Student: The target is the chromosome partitioning protein ParB from Pseudomonadota: MLCCPDPRRRGQHNNRRRNAMPKLHESRIHDLRPTQLTVGMIEVQAKKTHLAAMAPADQQAFMQAHPIPAVLGPGGQLYITDHHHLGRAALDAGVITGYFMVEADLSQHSLDDFWKAMDQNLWVHPLDEHGVRHYYASIPKHLEKLVDDPYRSLAGYVRDAGGYDKTPTAFAEFVWADFFRRSIPIEDLLADFQAAVHAALPLAKSKFAKALPGYNGK

The starting minibinder is: SDDEPALDRLFIIVEYYKSPEQAKRKAERVRRRLNVSNPAIKRTIELLIEGKLEEARRYFEEKFE

Backbone model:
């Protein structure tokens, strides 16, 4: 509700409690549906290792502090729109219960109208690990079926190393992954991931990346 | 053509790698795998393969940066 303000509710000036927390909904992580084909498994593995080191109560507190945004779709299914790496890592670490926020209720849509609305809202990325577009039916029904794209890991780690800024732009890391896919040979990336991150840093700062979201090269 | 990805790879080669031998090997791979058409891209590759890393860097900067 906080992300979708109703214009008819504007104009109030006596609001002492503007920081009301959104209600968190519980769901089994296994029941969450992805809205993309791929994740970066190096990033997933790092998050899994972090979660696995926590006691169960600390795991639950962590999941509560990092709620997963979702859309309610046909058949009452929950489709997550972000945090795919956390969702997959939590699943792989054996965490049963996750917490999520419903961004929209599209449960009454036909499947075709559902995916059209998801696309219009930038809530779906139907591209494979080679950057090739697929039909929405190719999107897996479970997080465990997400496929590794090593360039997606590279994009996340280059950002963390300061190569570009974190940005609210939808799919920013996928845009960077596609940029690096054309510029860094796959055999170099697979042979030494950290060397690939370091080689990518000057490229991310170059004028060749100037149009990309979060560019900070000046 | 593959000029755009070749440009990105050549930028990494001239800016990141300091060894003429390593840069040569990377440039040989670019020549083998990418179909380039731009003469300045071809010249940059040739300079790198000849072991002339500093000349290649200067030429690339002049033409593309």
């Amino acid at each position: 509700m906080l992300c979708c303000p109703d214009p008819r509710r504007r104009g109030q000036h006596n609001n002492r409690r503007r920081n009301a927390m959104p209600k968190l909904h519980e769901s089994r992580i296994h029941d969450l549906r992805p809205t993309q084909l791929t994740v970066g498994m190096i990033e997933v593995q790092a998050k899994k290792t972090h979660l696995a080191a926590m006691a169960p109560a600390d795991q639950q507190a962590f999941m509560q502090a990092h709620p997963i945004p979702a859309v309610l779709g046909p058949g009452g299914q929950l489709y997550i729109t972000d945090h795919h790496h956390l969702g997959r890592a939590a699943l792989d670490a054996g965490v049963i219960t996750g917490y999520f926020m419903v961004e929209a209720d599209l449960s009454q849509h036909s499947l075709d109208d559902f995916w059209k609305a998801m696309d219009q809202n930038l809530w779906v990325h139907p591209l494979d690990e080679h950057g090739v577009r697929h039909y929405y039916a190719s999107i897996p029904k479970h997080l465990e079926k997400l496929v590794d794209d090593p360039y997606r890991s590279l994009a996340g780690y280059v950002r963390d190393a300061g190569g570009y800024d974190k940005t609210p732009t939808a799919f920013a890391e996928f845009v960077w992954a596609d940029f690096f896919r054309r510029s860094i040979p796959i055999e170099d990336l697979l042979a030494d991931f950290q060397a690939a991150v370091h080689a990518a840093l000057p490229l991310a700062k170059s004028k060749f990346a100037k149009a990309l979201p979060g560019y900070n090269g000046k | 053509s593959d000029d755009e990805p070749a440009l990105d790879r050549l930028f990494i080669i001239v800016e990141y790698y300091k060894s003429p031998e390593q840069a040569k090997r990377k440039a040989e791979r670019v020549r083998r795998r990418l179909n380039v058409s731009n003469p300045a891209i071809k010249r940059t590759i040739e300079l790198l393969i000849e072991g002339k890393l500093e000349e290649a860097r200067r030429y690339f900067e002049e033409k593309f940066e």

Tutor: Every structure and binding effect we discuss is predicted by computation, not measured.

Student: What happens with alanine 40 to aspartate, in the binder's third helix?

Tutor: Ala40 has no contacts to assign, since the starting design cannot be placed reliably on the target. The substitution is strongly favored by the calculation and becomes the baseline. Asp40 makes no consistent target contact, so contacts don't explain the gain.

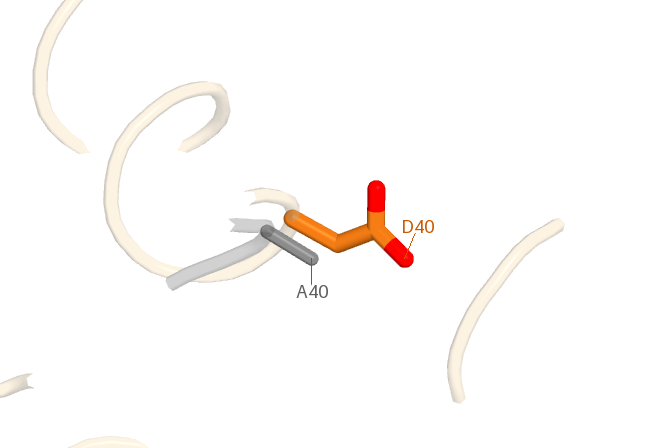
Alanine 40 to aspartate, with the old side chain gray and the new orange; target residues, blue in these close-ups, are too distant to appear. Throughout, dashed lines are the polar contacts of just the one model drawn; only those that persist from model to model count as bonds in the text.

Student: And glutamate 65 to leucine, at the binder's end?

Tutor: Glu65 only grazes the target's Lys207. The calculation strongly disfavors this variant, which has no dependable pose. A negative charge may suit that lysine's neighborhood, though so faint a contact is thin evidence.

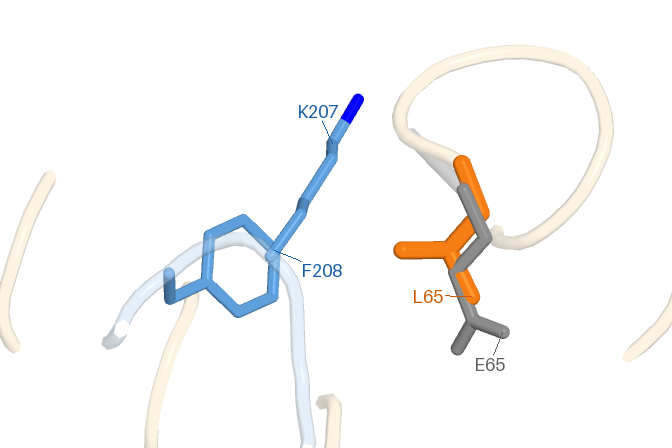
Glutamate 65 to leucine, with target Lys207 and Phe208.

Student: What about tyrosine 16 to threonine with leucine 48 to alanine?

Tutor: Tyr16, in helix 1, rests against target His198 and Ala199; Leu48, in helix 3, has no lasting target contact. The pair is favored and carried forward. Thr16 keeps Ala199, while Ala48 still makes no regular contact. A smaller residue at 16 may fit more easily, but neither substitution can be credited alone.

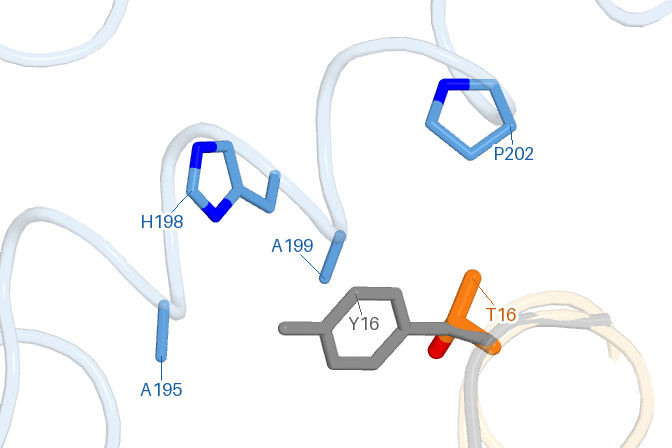
Tyrosine 16 to threonine, with target His198, Ala199 and Pro202.

Student: How does arginine 9 to glycine fare?

Tutor: Arg9, in helix 1, hydrogen-bonds to the backbone of target Arg182 and lies against Ser183. This is strongly disfavored, and the pose becomes uncertain. Glycine removes the side chain and probably loosens the helix too.

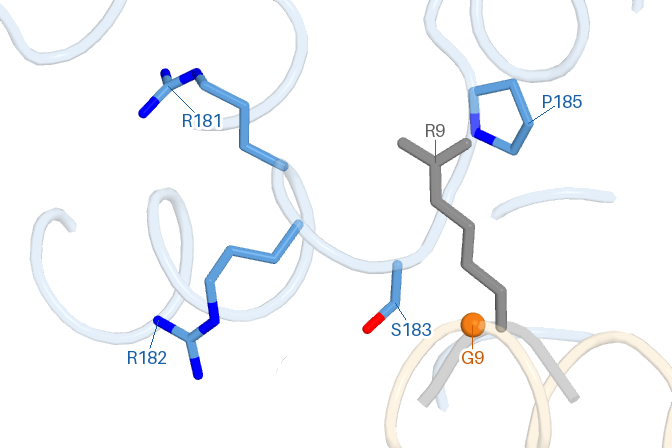
Arginine 9 to glycine, with target Arg182, Ser183 and Pro185.

Student: Suppose we combine phenylalanine 60 to tyrosine and glutamate 65 to glutamine?

Tutor: Phe60, in helix 4, packs against target Phe208, and Glu65 brushes Lys207. The calculation strongly disfavors the combination and finds no reliable placement. A hydroxyl in a nonpolar contact could be costly, as could losing the charge at 65.

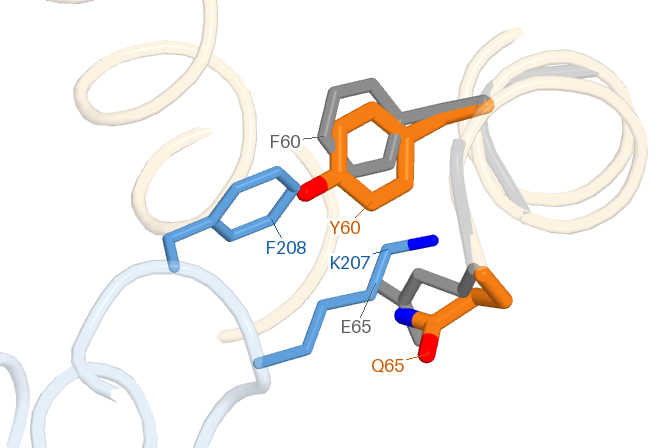
Phenylalanine 60 to tyrosine and glutamate 65 to glutamine, overlaid on the earlier pose beside target Lys207 and Phe208.

Student: What does aspartate 8 to leucine do?

Tutor: Asp8, in helix 1, touches target Phe179 and Ser183 and forms a salt bridge with Arg182. The variant is strongly favored and becomes the baseline. Leu8 gives up the bridge, keeps the other two contacts and reaches Phe208. Binder Phe64 and Glu65 also gain packing on Phe208, and Arg9 on Pro185. Covering two aromatic rings with a nonpolar side chain apparently outweighs the ion pair.

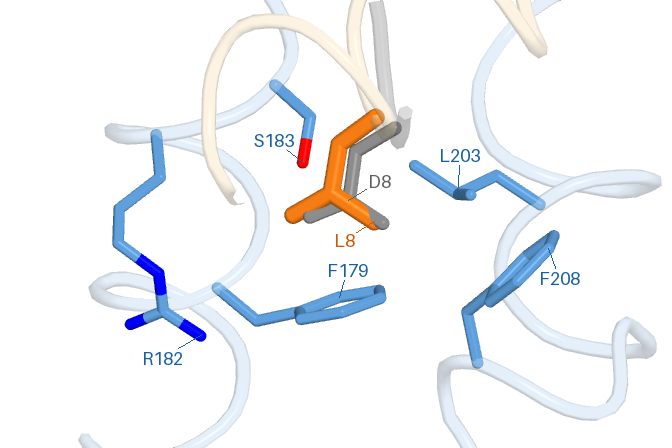
Aspartate 8 to leucine, with target Phe179, Arg182, Ser183 and Phe208.

Student: And phenylalanine 11 to proline?

Tutor: Phe11 sits against target Pro202, Leu203, Ser206 and Phe208. Proline is strongly disfavored by the calculation, with no trustworthy pose. It cannot cover that surface and, lacking a backbone NH, probably disrupts helix 1.

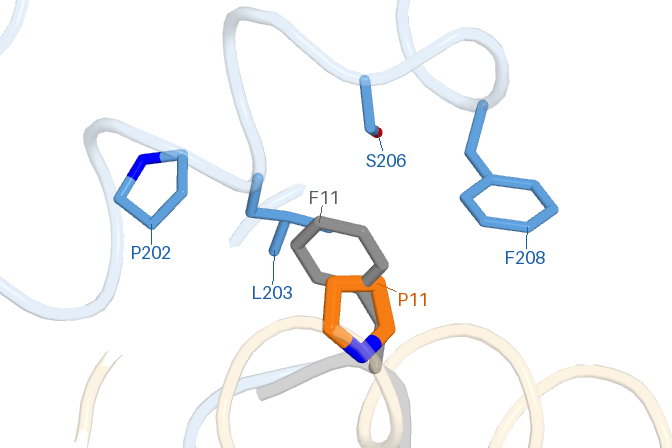
Phenylalanine 11 to proline, with target Pro202, Leu203, Ser206 and Phe208.

Student: How about leucine 7 to valine plus phenylalanine 64 to glutamate?

Tutor: Both original residues contact target Phe208, and Phe64 also makes a backbone hydrogen bond with Lys207. The pair is strongly disfavored, leaving the placement unresolved. Shortening one side chain and charging the other may strip the nonpolar cover from Phe208.

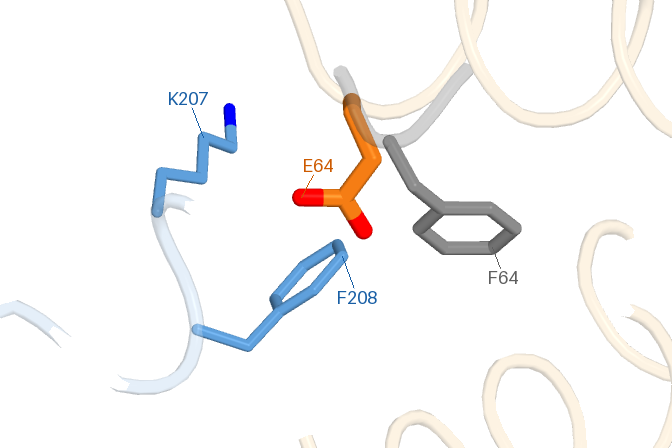
Phenylalanine 64 to glutamate, overlaid on the earlier pose beside target Lys207 and Phe208.

Student: What comes of leucine 8 to phenylalanine?

Tutor: Leu8 touches target Phe179, Ser183 and Phe208. The calculation disfavors the swap. Phe8 keeps all three partners, but binder Glu4 stops packing on Arg182 and Glu65 leaves Phe208. The larger ring may nudge the binder out of position.

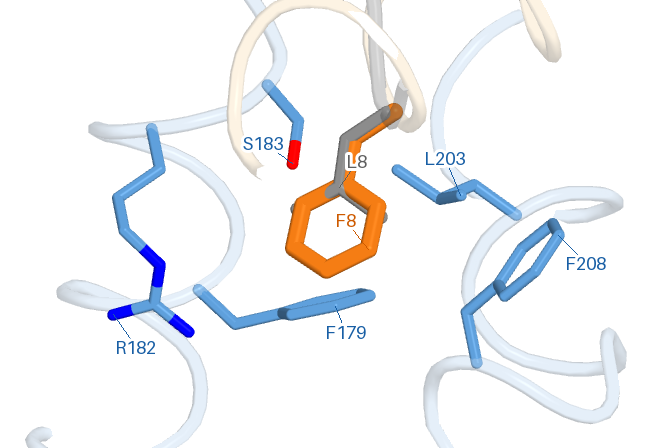
Leucine 8 to phenylalanine, with target Phe179, Ser183 and Phe208.

Student: And leucine 7 to phenylalanine?

Tutor: Leu7 leans on target Phe208. This variant is strongly disfavored. Phe7 holds that contact, and binder Arg29 gains packing on Glu187, but Leu8, Phe60 and Phe64 all lose Phe208. One bulky ring seems to crowd out its neighbors.

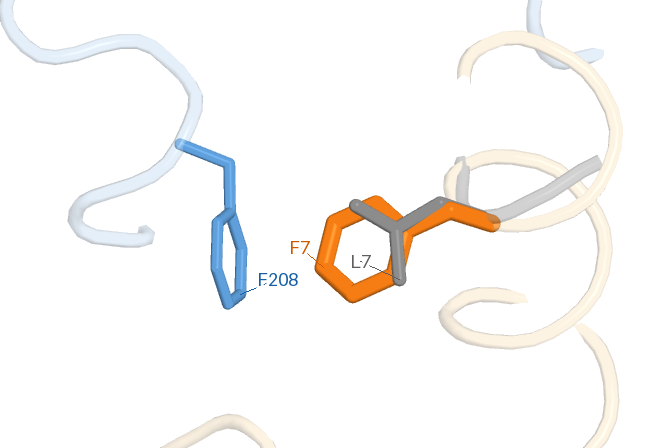
Leucine 7 to phenylalanine, with target Phe208.

Student: What about proline 5 to glutamate with arginine 33 to leucine?

Tutor: Pro5, in helix 1, touches target Arg182; Arg33, in helix 2, forms a salt bridge with Glu187. The calculation strongly disfavors the pair. Glu5 still meets Arg182, but binder Glu4 loses its packing there, and Leu33 has no persistent contact. Although Arg29 gains packing on Glu187, the missing bridge is a plausible contributor.

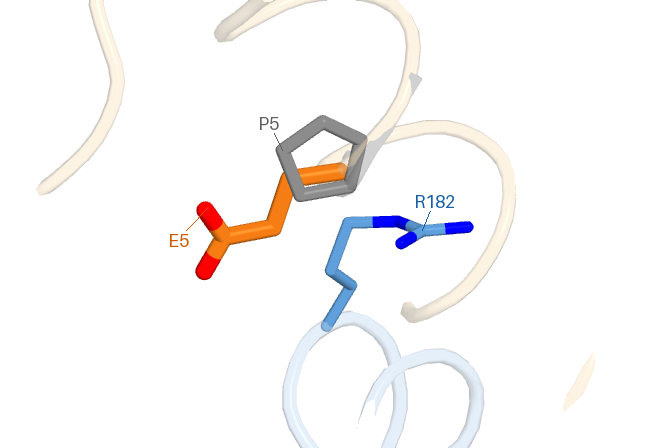
Proline 5 to glutamate, with target Arg182.

Student: How do isoleucine 12 to histidine and arginine 29 to methionine fare together?

Tutor: Ile12 nestles against target Ser183, Ile184 and Leu203. Arg29 lies on Pro185 and forms salt bridges with Glu187 and Asp188. The variant is strongly disfavored. His12 touches Ile184 and Pro185 and hydrogen-bonds to Asp188, as binder Tyr17 now does, while Met29 only skims Glu187. Binder Pro5 and Glu65 lose their packing. The new hydrogen bonds apparently cannot replace the lost bridges and nonpolar contact.

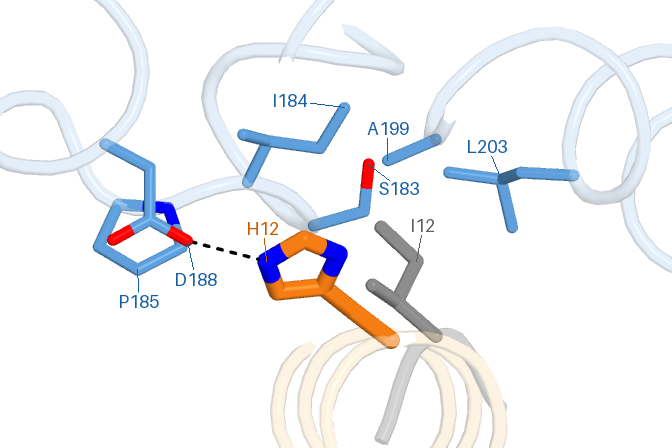
Isoleucine 12 to histidine, with target Ile184, Pro185, Asp188 and Leu203.

Student: And leucine 8 to alanine?

Tutor: Leu8 spans target Phe179, Ser183 and Phe208. Alanine is disfavored by the calculation. It touches Ser183 and Leu203 but neither ring; binder Glu4 also loses Arg182, and Arg9 loses Pro185. Alanine looks too small, where phenylalanine looked too large.

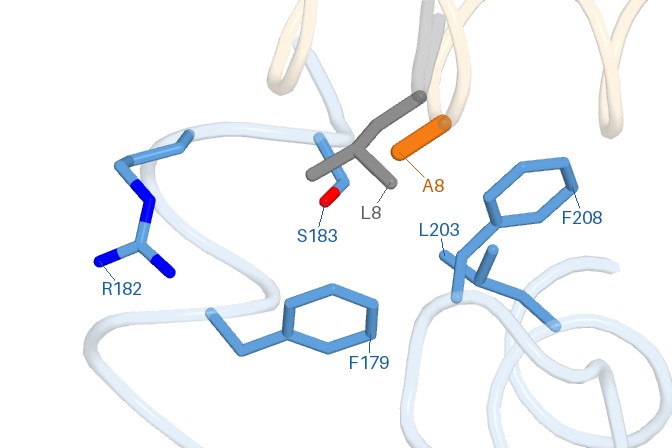
Leucine 8 to alanine, with target Phe179, Ser183, Leu203 and Phe208.

Student: What does phenylalanine 11 to methionine do?

Tutor: Phe11 covers target Pro202, Leu203, Ser206 and Phe208. The calculation strongly disfavors methionine. It keeps all but Ser206, while binder Phe64 and Glu65 lose their packing on Phe208. Being nonpolar seems insufficient here; the ring's broad, rigid shape probably matters.

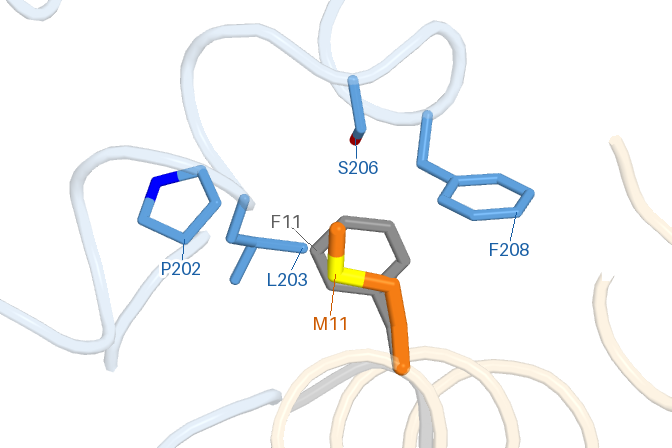
Phenylalanine 11 to methionine, with target Pro202, Leu203, Ser206 and Phe208.

Student: Suppose we pair proline 5 to phenylalanine with leucine 8 to arginine?

Tutor: Pro5 contacts target Arg182, and Leu8 contacts Phe179, Ser183 and Phe208. This is strongly disfavored. Phe5 retains Arg182, but Arg8 misses Phe208, binder Phe64 loses that ring too, and Glu4 parts from Arg182. A positive charge near aromatic rings and another arginine may fit poorly here, though Phe5 could share the blame.

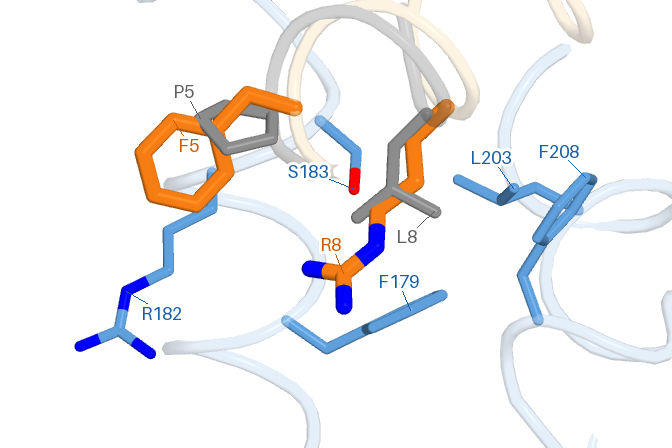
Proline 5 to phenylalanine and leucine 8 to arginine, with target Phe179, Arg182, Ser183 and Phe208.

Student: And phenylalanine 11 to serine with arginine 33 to glutamate?

Tutor: Phe11 lies across target Pro202, Leu203, Ser206 and Phe208, while Arg33 pairs with Glu187. The calculation strongly disfavors the variant. Ser11 keeps only Phe208, which binder Glu65 loses, and Glu33 makes no stable contact. Serine probably leaves nonpolar surface uncovered, and glutamate may repel Glu187.

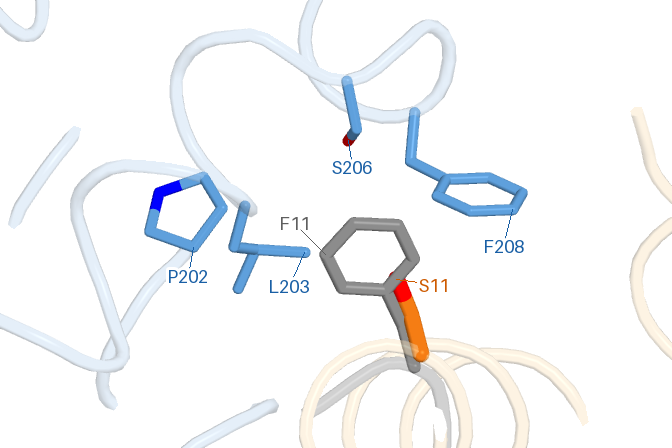
Phenylalanine 11 to serine, with target Pro202, Leu203, Ser206 and Phe208.

Student: Which design comes out best overall?

Tutor: The one carrying Leu8, Thr16, Asp40 and Ala48, which is strongly favored over the start and has a confidently predicted interface: SDDEPALLRLFIIVETYKSPEQAKRKAERVRRRLNVSNPDIKRTIELAIEGKLEEARRYFEEKFE

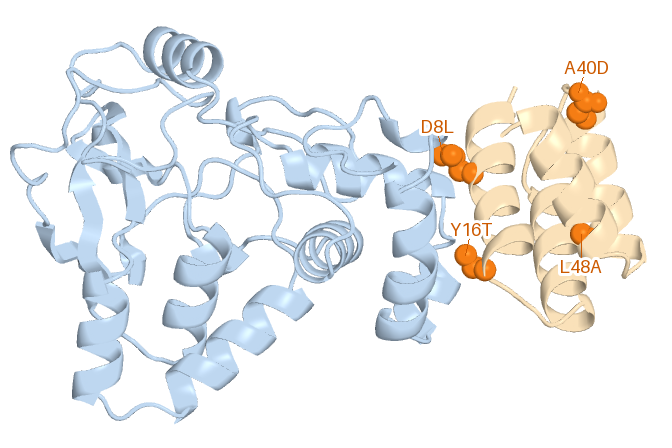
The final complex, with the target pale blue, the binder pale orange and side chains that differ from the start as orange spheres.

Student: So what does this target want from a binder?

Tutor: The predictions favor closely fitted nonpolar side chains over the target's Phe179, Ile184, Pro202, Leu203 and Phe208. Binder helix 1 supplies leucines at 7 and 8, phenylalanine at 11 and isoleucine at 12, with Thr16 alongside. Phe60 and Phe64 help enclose target Phe208.

Around that patch, they favor complementary charges: binder Glu4 against target Arg182, and Lys26, Arg29 and Arg33 against Glu187 and Asp188. Support for Ile12, Phe60, Phe64, Arg29 and Arg33 comes from paired substitutions, and for Glu4 and Lys26 from modelled contacts alone. Arg9 and Glu65 are worth keeping, as is Asp40, although its benefit is unexplained.

Avoid extra bulk at 7, a larger, smaller or charged residue at 8, losing the ring at 11, and glycine or proline in the middle of helix 1.